Scientist: The patch we want to cover on glyoxylate reductase from Halobacteria is awkward: carboxylates sit beside small, greasy, nearly featureless residues, and stretches of backbone lie exposed between them. A binder has to satisfy charge and bury nonpolar surface in the same small space. Here is the target, then the antibody Fv we start from, with HC and LC for its heavy and light chains, each numbered sequentially from its first residue.
Target sequence: MRVLVTDPIADAGIERLRAAGHEVVTAYDAAGTALLDAVADADGLIVRSGTDVTEELFAAAPDLQIVGRAGIGVDNIDIDAATDHGVIVANAPEGTSAQLPNTPLE
Starting HC and LC sequences: VH: EVQLLQSGAELVRPGALVKLSCKASGFSITKLIIHWVKQRPEQGLEWFGWIFPAIGETIYDPKFQGKASITADTSSNTAYLQLSSLTSEDTAVYYCAGSKKLYSPLHYWGQGTSVTVSS VL: DVLMTQTPLSLPVSLGDQASISCRSSQSLLLSKDNHILEWYLQKPGQSPKLLIYKASNRASGVPDRFSGSGSGTDFTLKISRVEAEDLGVYYCFQGLYYPNTFGGGTKLEIK

The predicted pose of the binder on its target:
């Protein structure tokens, strides 16, 4: 799975994704058109609070299956738009558990 | 040329166990949701579950829970269907089919695997 | 379980006829807005099913424009404007919104 990470997360999280066999791409400064371009071929997206996940983003990412939100809350993710586009949204607490998922979701 | 290639026909006895395979070629199965569909002789299609290999989640039709076990091995790019405690009711062609994401259609279909349960 | 009722069960036609197949679901298949998770598949003799229509009305890639899907809520229709020999087989509607996902019982399109 090709996973785009747009907000910084712990290195251990990125290493777990790669160990699970995912291709991890980071784009911490991506915004606007650059974000839409970066997400266009992503299968998974990892965000924290710094990236708004909007209807426009979902429309630009036809292959996107999963959005993972590192940290508490999903206020920056349009859940209705995610449902309309068949995208799973998952949320996990940050940085405190040896049980962090090997993938960006649940 | 993306393909789902299924294992060969099975002739088995009642009470036996069989494991069918569905190998993706041309792309990773972590880009798919793999569905399993049963078709008894001269009957219609019956969906009975899927696996989402990227996250390892499965959904079953309750009627097939305990009968069917759906798994995937991402390292071999293969999904599996195991059928246990076989009876004549399990005689059917079993298809695997791939969708790209939730609520997406079954765009890719394997050729089907015939399972015949005979005494 | 969402019951998918297809009519007719058998549809004899002459080549060049218009054909119409009905699918009715026991629950609305609307996900959101106008997005209905209702599909049509054709299974030709000895072959795997093939996607024809998704989201009630969208033709899959490579499907001829003589095929059209319509309907909303619980009532859906597949039409073939001019039946050709390659169109013969069994047509299934399918709902992918509720678990278990369910197929209709099938409609066999055959020559009179």
């Amino acid at each position: 799975m090709r996973v785009l990470v747009t907000d910084p997360i712990a290195d251990a999280g990125i290493e777990r994704l790669r160990a699970a066999g995912h291709e991890v791409v980071t784009a911490y400064d991506a915004a606007g058109t650059a974000l839409l371009d970066a997400v266009a071929d992503a299968d998974g997206l990892i965000v924290r609070s710094g990236t708004d996940v909007t209807e426009e983003l979902f429309a630009a990412a036809p292959d996107l299956q999963i959005v993972g939100r590192a940290g508490i809350g999903v206020d920056n993710i349009d859940i209705d738009a995610a449902t309309d586009h068949g995208v799973i949204v998952a949320n996990a607490p940050e940085g405190t558990s040896a049980q962090l998922p090997n993938t960006p979701l649940e | 040329e993306v393909q789902l290639l299924q294992s060969g026909a099975e002739l088995v006895r009642p009470g036996a166990l069989v494991k069918l395979s569905c190998k993706a070629s041309g792309f990773s199965i972590t880009k798919l949701i793999i569905h399993w569909v049963k078709q008894r002789p001269e009957q219609g299609l019956e969906w009975f579950g899927w696996i989402f290999p990227a996250i390892g989640e499965t959904i079953y039709d309750p009627k097939f829970q305990g009968k069917a076990s759906i798994t995937a091995d991402t390292s071999s790019n293969t999904a599996y269907l195991q059928l246990s405690s076989l009876t004549s009711e399990d005689t059917a062609v079993y298809y695997c089919a791939g969708s790209k994401k939730l609520y997406s259609p079954l765009h890719y279909w394997g050729q089907g695997t015939s399972v015949t349960v005979s005494s | 379980d969402v019951l998918m009722t297809q009519t007719p069960l058998s549809l004899p036609v002459s080549l060049g006829d218009q054909a119409s197949i009905s699918c009715r679901s026991s629950q609305s298949l609307l996900l959101s807005k106008d997005n209905h998770i209702l599909e049509w598949y054709l299974q030709k003799p000895g072959q795997s099913p093939k996607l024809l229509i998704y989201k009630a009305s969208n033709r899959a890639s490579g499907v001829p424009d003589r095929f059209s899907g319509s309907g909303s809520g619980t009532d859906f229709t597949l039409k073939i404007s001019r039946v050709e020999a390659e169109d013969l087989g069994v047509y299934y509607c399918f709902q992918g919104l509720y678990y278990p996902n369910t197929f209709g019982g099938g409609t066999k399109l055959e020559i009179k």
What does the starting interface look like?

Colleague: Everything here, contacts and changes in binding alike, is computed by a model that scores predicted interfaces; nothing is measured, and whether any of these designs really binds is unknown. In the starting model, HC K31 forms a salt bridge with target D43. HC F52 lies against target Q65 and I88, and HC L102 against G86 and I88. The side chain of HC K101 hydrogen-bonds to the backbone of target P62, L64 and H85. On the light chain, S32 hydrogen-bonds to target D84, with L31 alongside. That is the first baseline.

Scientist: Take LC K33R in CDR-L1, one cation for another. If it were made, would you call the result a stronger or weaker binder?

Colleague: Neither; the predicted binding is comparable to before, and the baseline stays. K33 has no steady contact with the target, and R33 isn't placed reliably either. The mutation keeps the positive charge, which probably explains why so little changes.

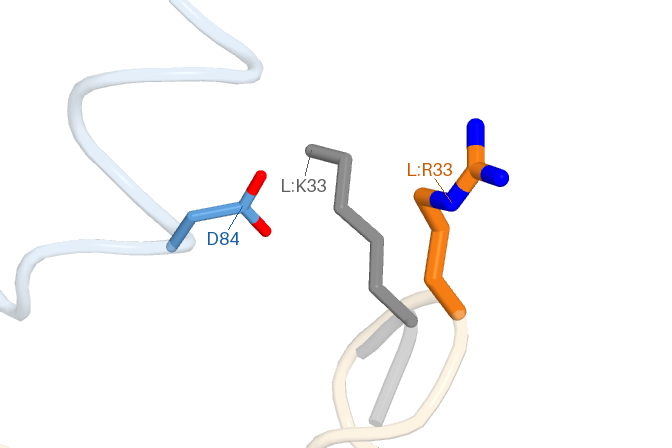
Close-up of LC K33R near target D84, with the old side chain in gray, the new one in orange and the target's residue in blue. Here and below, any dashes link polar atoms that lie close in one sampled model; the text goes by what most predictions agree on, which may be fewer bonds.

Scientist: Now a double mutant, HC Y103H in CDR-H3 with LC S32N in CDR-L1. Would it be preferred over the baseline for engaging the target?

Colleague: No, the baseline is predicted to bind better, so it is kept. Y103 only grazes target T83 and G86, while S32 holds a hydrogen bond to target D84. Neither H103 nor N32 settles into a dependable position. The lost hydrogen bond may contribute, but with two mutations made together I can't assign the blame.

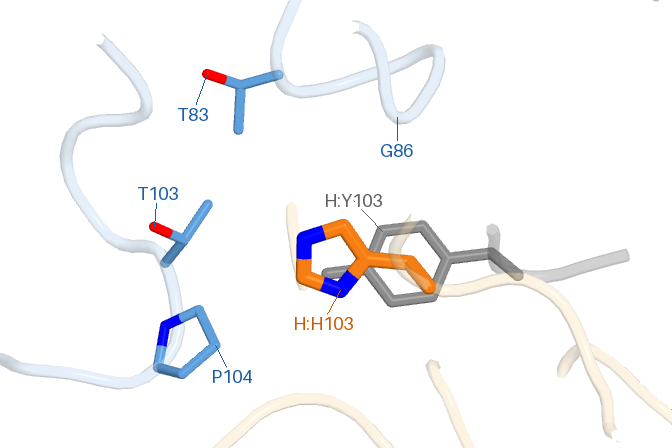
Close-up of HC Y103H, with target T83, G86, T103 and P104 drawn.

Scientist: HC T30I in CDR-H1 swaps a small polar side chain for a greasy one. Does that mutant lose or gain affinity relative to the baseline?

Colleague: Neither, by prediction; the two rank about level and the baseline is unchanged. T30 lightly touches target M1 and Q65. I30 sits more firmly against M1, and HC I55 picks up a contact with target I88. The extra nonpolar contact appears to bring no net benefit, and the contacts don't say why.

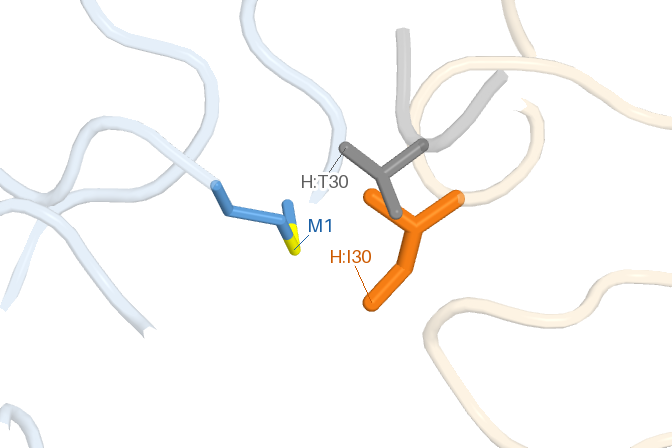
Close-up of HC T30I beside target M1.

Scientist: HC L102D puts an acid in CDR-H3. Stronger or weaker binder?

Colleague: Weaker, the model predicts, so L102 stays in the baseline. L102 rests on target G86 and I88, and D102 has no reliable placement there. The likely reason is polarity: a charged carboxylate is poorly suited to a nonpolar surface.

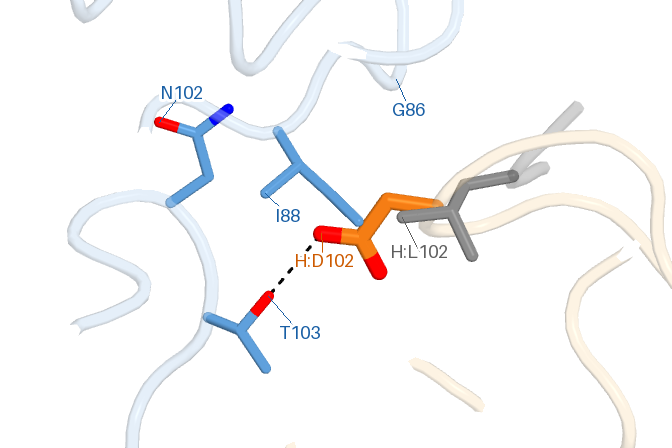
Close-up of HC L102D, with target G86, I88, N102 and T103 drawn.

Scientist: LC S32D changes the residue facing target D84. Would this mutant be preferred over the baseline?

Colleague: No, the baseline is the better predicted binder and carries on. S32 hydrogen-bonds to D84, whereas the model finds no trustworthy position for D32. Two like charges probably repel each other here. This mutant carries a single mutation, so the predicted loss belongs to position 32.

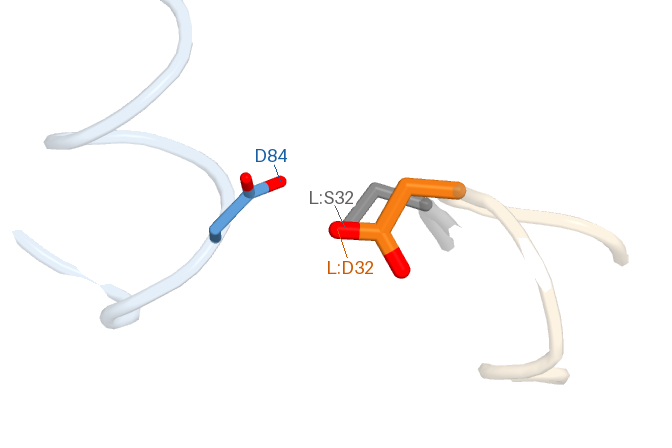
Close-up of LC S32D beside target D84.

Scientist: HC K100R in CDR-H3 keeps the positive charge on a different head group. Does it lose or gain affinity?

Colleague: It is predicted to gain affinity, and R100 enters the baseline. K100 offers only a hydrogen bond from its backbone to target Q65. R100 keeps that bond and adds a salt bridge with target D63. The opposite charges are the plausible source of the gain.

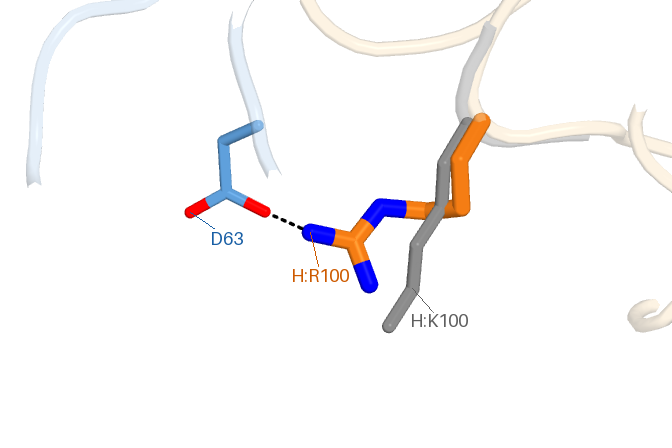
Close-up of HC K100R beside target D63.

Scientist: HC F52Q in CDR-H2 trades an aromatic ring for an amide. Stronger or weaker?

Colleague: Much weaker, by prediction, so F52 is retained. F52 covers target Q65 and I88, and the model can't place Q52 with any assurance. A polar side chain likely makes a poor replacement for a large aromatic one against I88.

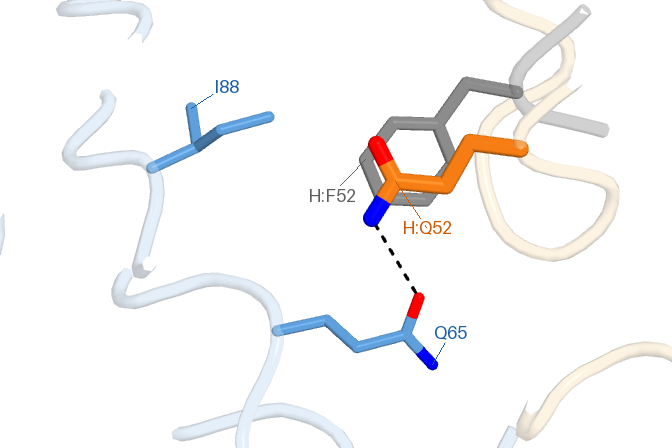
Close-up of HC F52Q, with target Q65 and I88 drawn.

Scientist: Two CDR-H3 mutations together, HC S99M and HC Y103W. Is the double mutant preferred over the baseline?

Colleague: Yes, it is predicted to bind better, and both mutations join the baseline. Residue 99 has no steady target contact as serine or as methionine. At 103, the tyrosine of the current model leans on target P104 and L105; W103 instead packs on G86, and its side chain hydrogen-bonds to the backbone of T83. A salt bridge from LC K33 to target D84 disappears. The larger aromatic surface of W103 is a reasonable explanation, though this pair alone can't separate the two mutations.

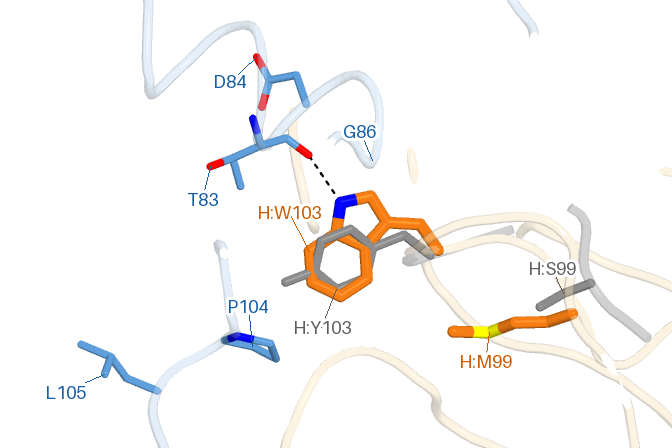
Close-up of HC Y103W and HC S99M, with target T83, D84, G86, P104 and L105 drawn.

Scientist: HC I59V in CDR-H2 is a small trim. Does it lose or gain affinity?

Colleague: Neither gain nor loss is predicted, and I59 remains. Neither side chain has a steady contact with the target at this stage. Both are nonpolar and close in size, which fits the flat result.

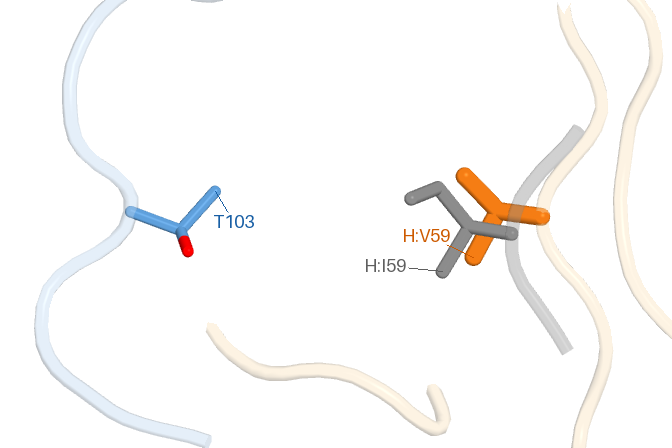
Close-up of HC I59V near target T103.

Scientist: HC K101N shortens a CDR-H3 side chain and removes its charge. Stronger or weaker binder?

Colleague: Far weaker in the model, so K101 stays. K101 reaches the backbone of target P62, L64 and H85 with hydrogen bonds and also lies on G86. N101 has no dependable pose. Asparagine is polar too, so its shorter reach is probably part of the problem.

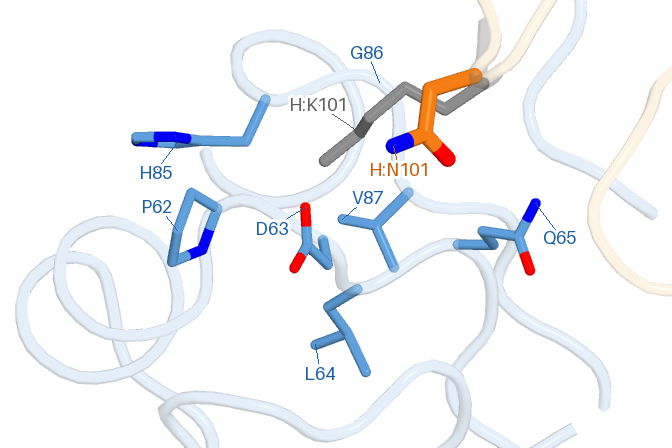
Close-up of HC K101N, the mutant laid onto the earlier design's pose, with target P62, D63, L64, Q65, H85, G86 and V87 drawn.

Scientist: LC L31K places a cation near target D84. Would that mutant be preferred over the baseline?

Colleague: No, the baseline is predicted to be far better, and L31 is kept. L31 makes only light contact with target T83 and D84, and K31 can't be placed with confidence. On charge alone one might expect a gain, so this is a surprise, and the contacts don't account for the size of the loss.

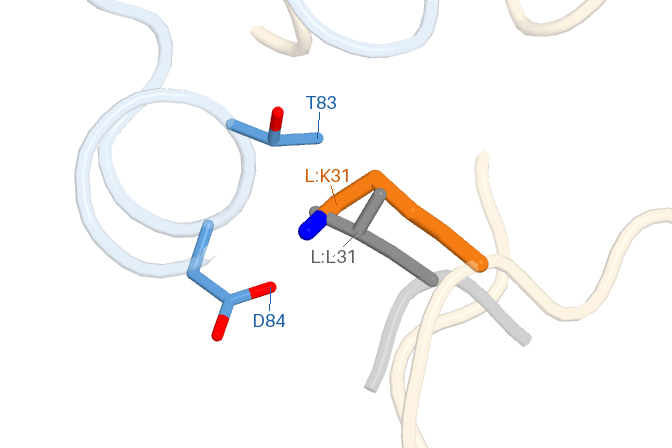
Close-up of LC L31K beside target T83 and D84.

Scientist: HC E57L in CDR-H2 replaces an acid with a nonpolar side chain. Does it lose or gain affinity?

Colleague: It gains affinity, by prediction, and L57 becomes part of the baseline. E57 barely meets target P101, while L57 packs against A98 and L100. A contact between LC Y99 and target P104 is lost. Matching a nonpolar side chain to nonpolar neighbors probably outweighs that.

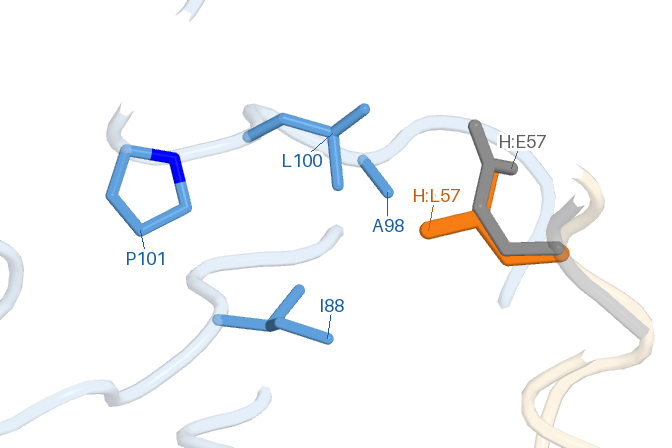
Close-up of HC E57L, with target I88, A98, L100 and P101 drawn.

Scientist: Try HC L57Y with LC L31F, an aromatic ring on each chain. Stronger or weaker?

Colleague: Weaker, the prediction says, so both leucines stay. Y57 keeps L57's contact with target L100 but gives up A98. F31 packs on T83 and D84, where L31 touches only D84. Meanwhile HC F52 loses its contact with target M1. Those losses may outweigh F31's extra contact, but the two mutations can't be judged separately.

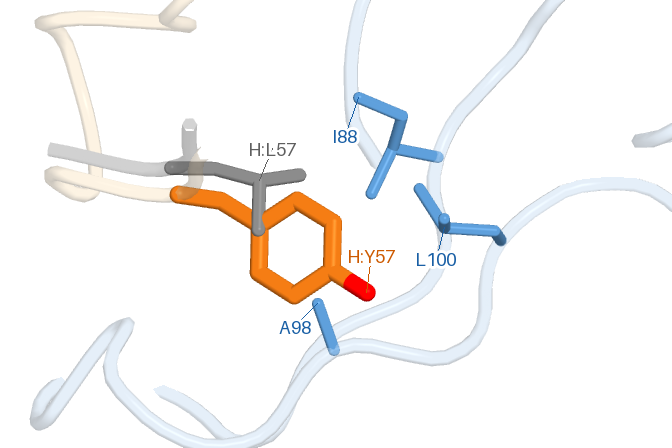
Close-up of HC L57Y, with target I88, A98 and L100 drawn.

Scientist: HC W103N removes the indole from CDR-H3. Is it preferred over the baseline?

Colleague: No, the baseline is predicted to bind far better, and W103 stays. N103 still hydrogen-bonds to the backbone of target T83 and adds a hydrogen bond to N102, and LC S32 regains one to D84. What goes is the packing of W103 on G86 and P101, along with contacts from HC T30 to H22, HC L57 to A98 and HC K101 to G86. It seems the added hydrogen bonds don't make up for the lost aromatic surface.

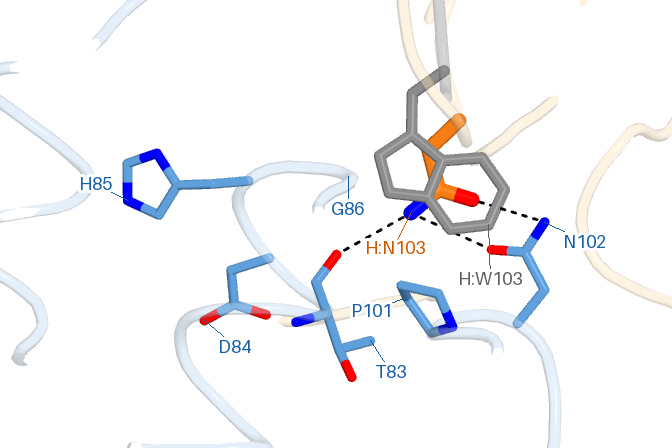
Close-up of HC W103N, with target T83, D84, H85, G86, P101 and N102 drawn.

Scientist: HC I33F in CDR-H1 enlarges a nonpolar side chain. Does it lose or gain affinity?

Colleague: It is predicted to gain affinity, and F33 is carried forward. I33 has no steady target contact, whereas F33 packs on target I88. HC K101 also gains a contact with L64, while HC L57 lets go of A98. The bigger nonpolar side chain facing I88 is the likely benefit.

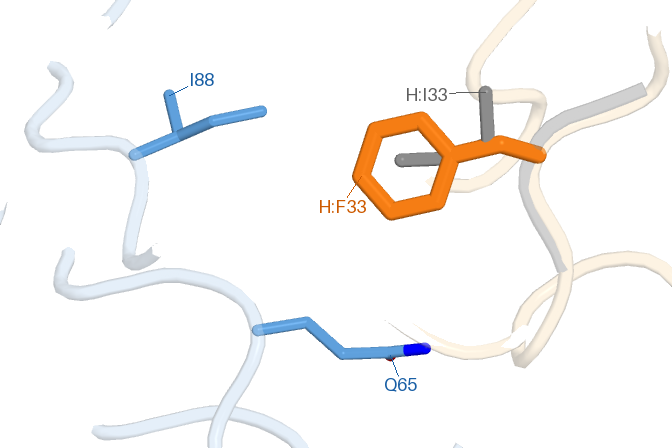
Close-up of HC I33F, with target Q65 and I88 drawn.

Scientist: So where does that leave us?

Colleague: That last mutant is the best design overall, predicted to bind far better than the start. It carries HC I33F, E57L, S99M, K100R and Y103W, with the light chain unchanged.
Final HC and LC sequences: VH: EVQLLQSGAELVRPGALVKLSCKASGFSITKLFIHWVKQRPEQGLEWFGWIFPAIGLTIYDPKFQGKASITADTSSNTAYLQLSSLTSEDTAVYYCAGMRKLWSPLHYWGQGTSVTVSS VL: DVLMTQTPLSLPVSLGDQASISCRSSQSLLLSKDNHILEWYLQKPGQSPKLLIYKASNRASGVPDRFSGSGSGTDFTLKISRVEAEDLGVYYCFQGLYYPNTFGGGTKLEIK

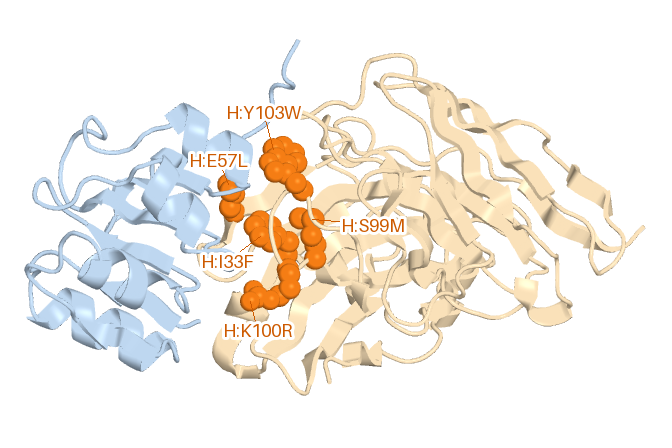
The whole final complex, with the target in pale blue, the binder in pale orange and the side chains that differ from the start as orange spheres.

Scientist: What does this target want from a binder?

Colleague: The predictions favor a heavy chain that buries nonpolar surface and places its positive charges precisely. Around target I88, they favor aromatics at HC 33 and 52 and leucine at HC 102; glutamine at 52 and aspartate at 102 both cost predicted binding. HC 57 suits leucine, near target L100, better than glutamate. Tyrosine there appears only in a losing pair, so it remains in doubt.

For charge, arginine at HC 100 pairs with target D63 and, in the final model, D43, which HC K31 also engages. HC 101 needs a lysine's reach to the exposed backbone; asparagine fails badly. At HC 103, tryptophan is favored: losing it alone is very costly, although its arrival came with S99M, whose own share is unknown.

Near target D84, avoid an acid at LC 32, and don't assume a cation will help, since lysine at LC 31 is strongly disfavored. HC 30, HC 59 and LC 33 tolerate the conservative changes tried. All of this is what the model prefers, and only an experiment could show whether the antibody binds.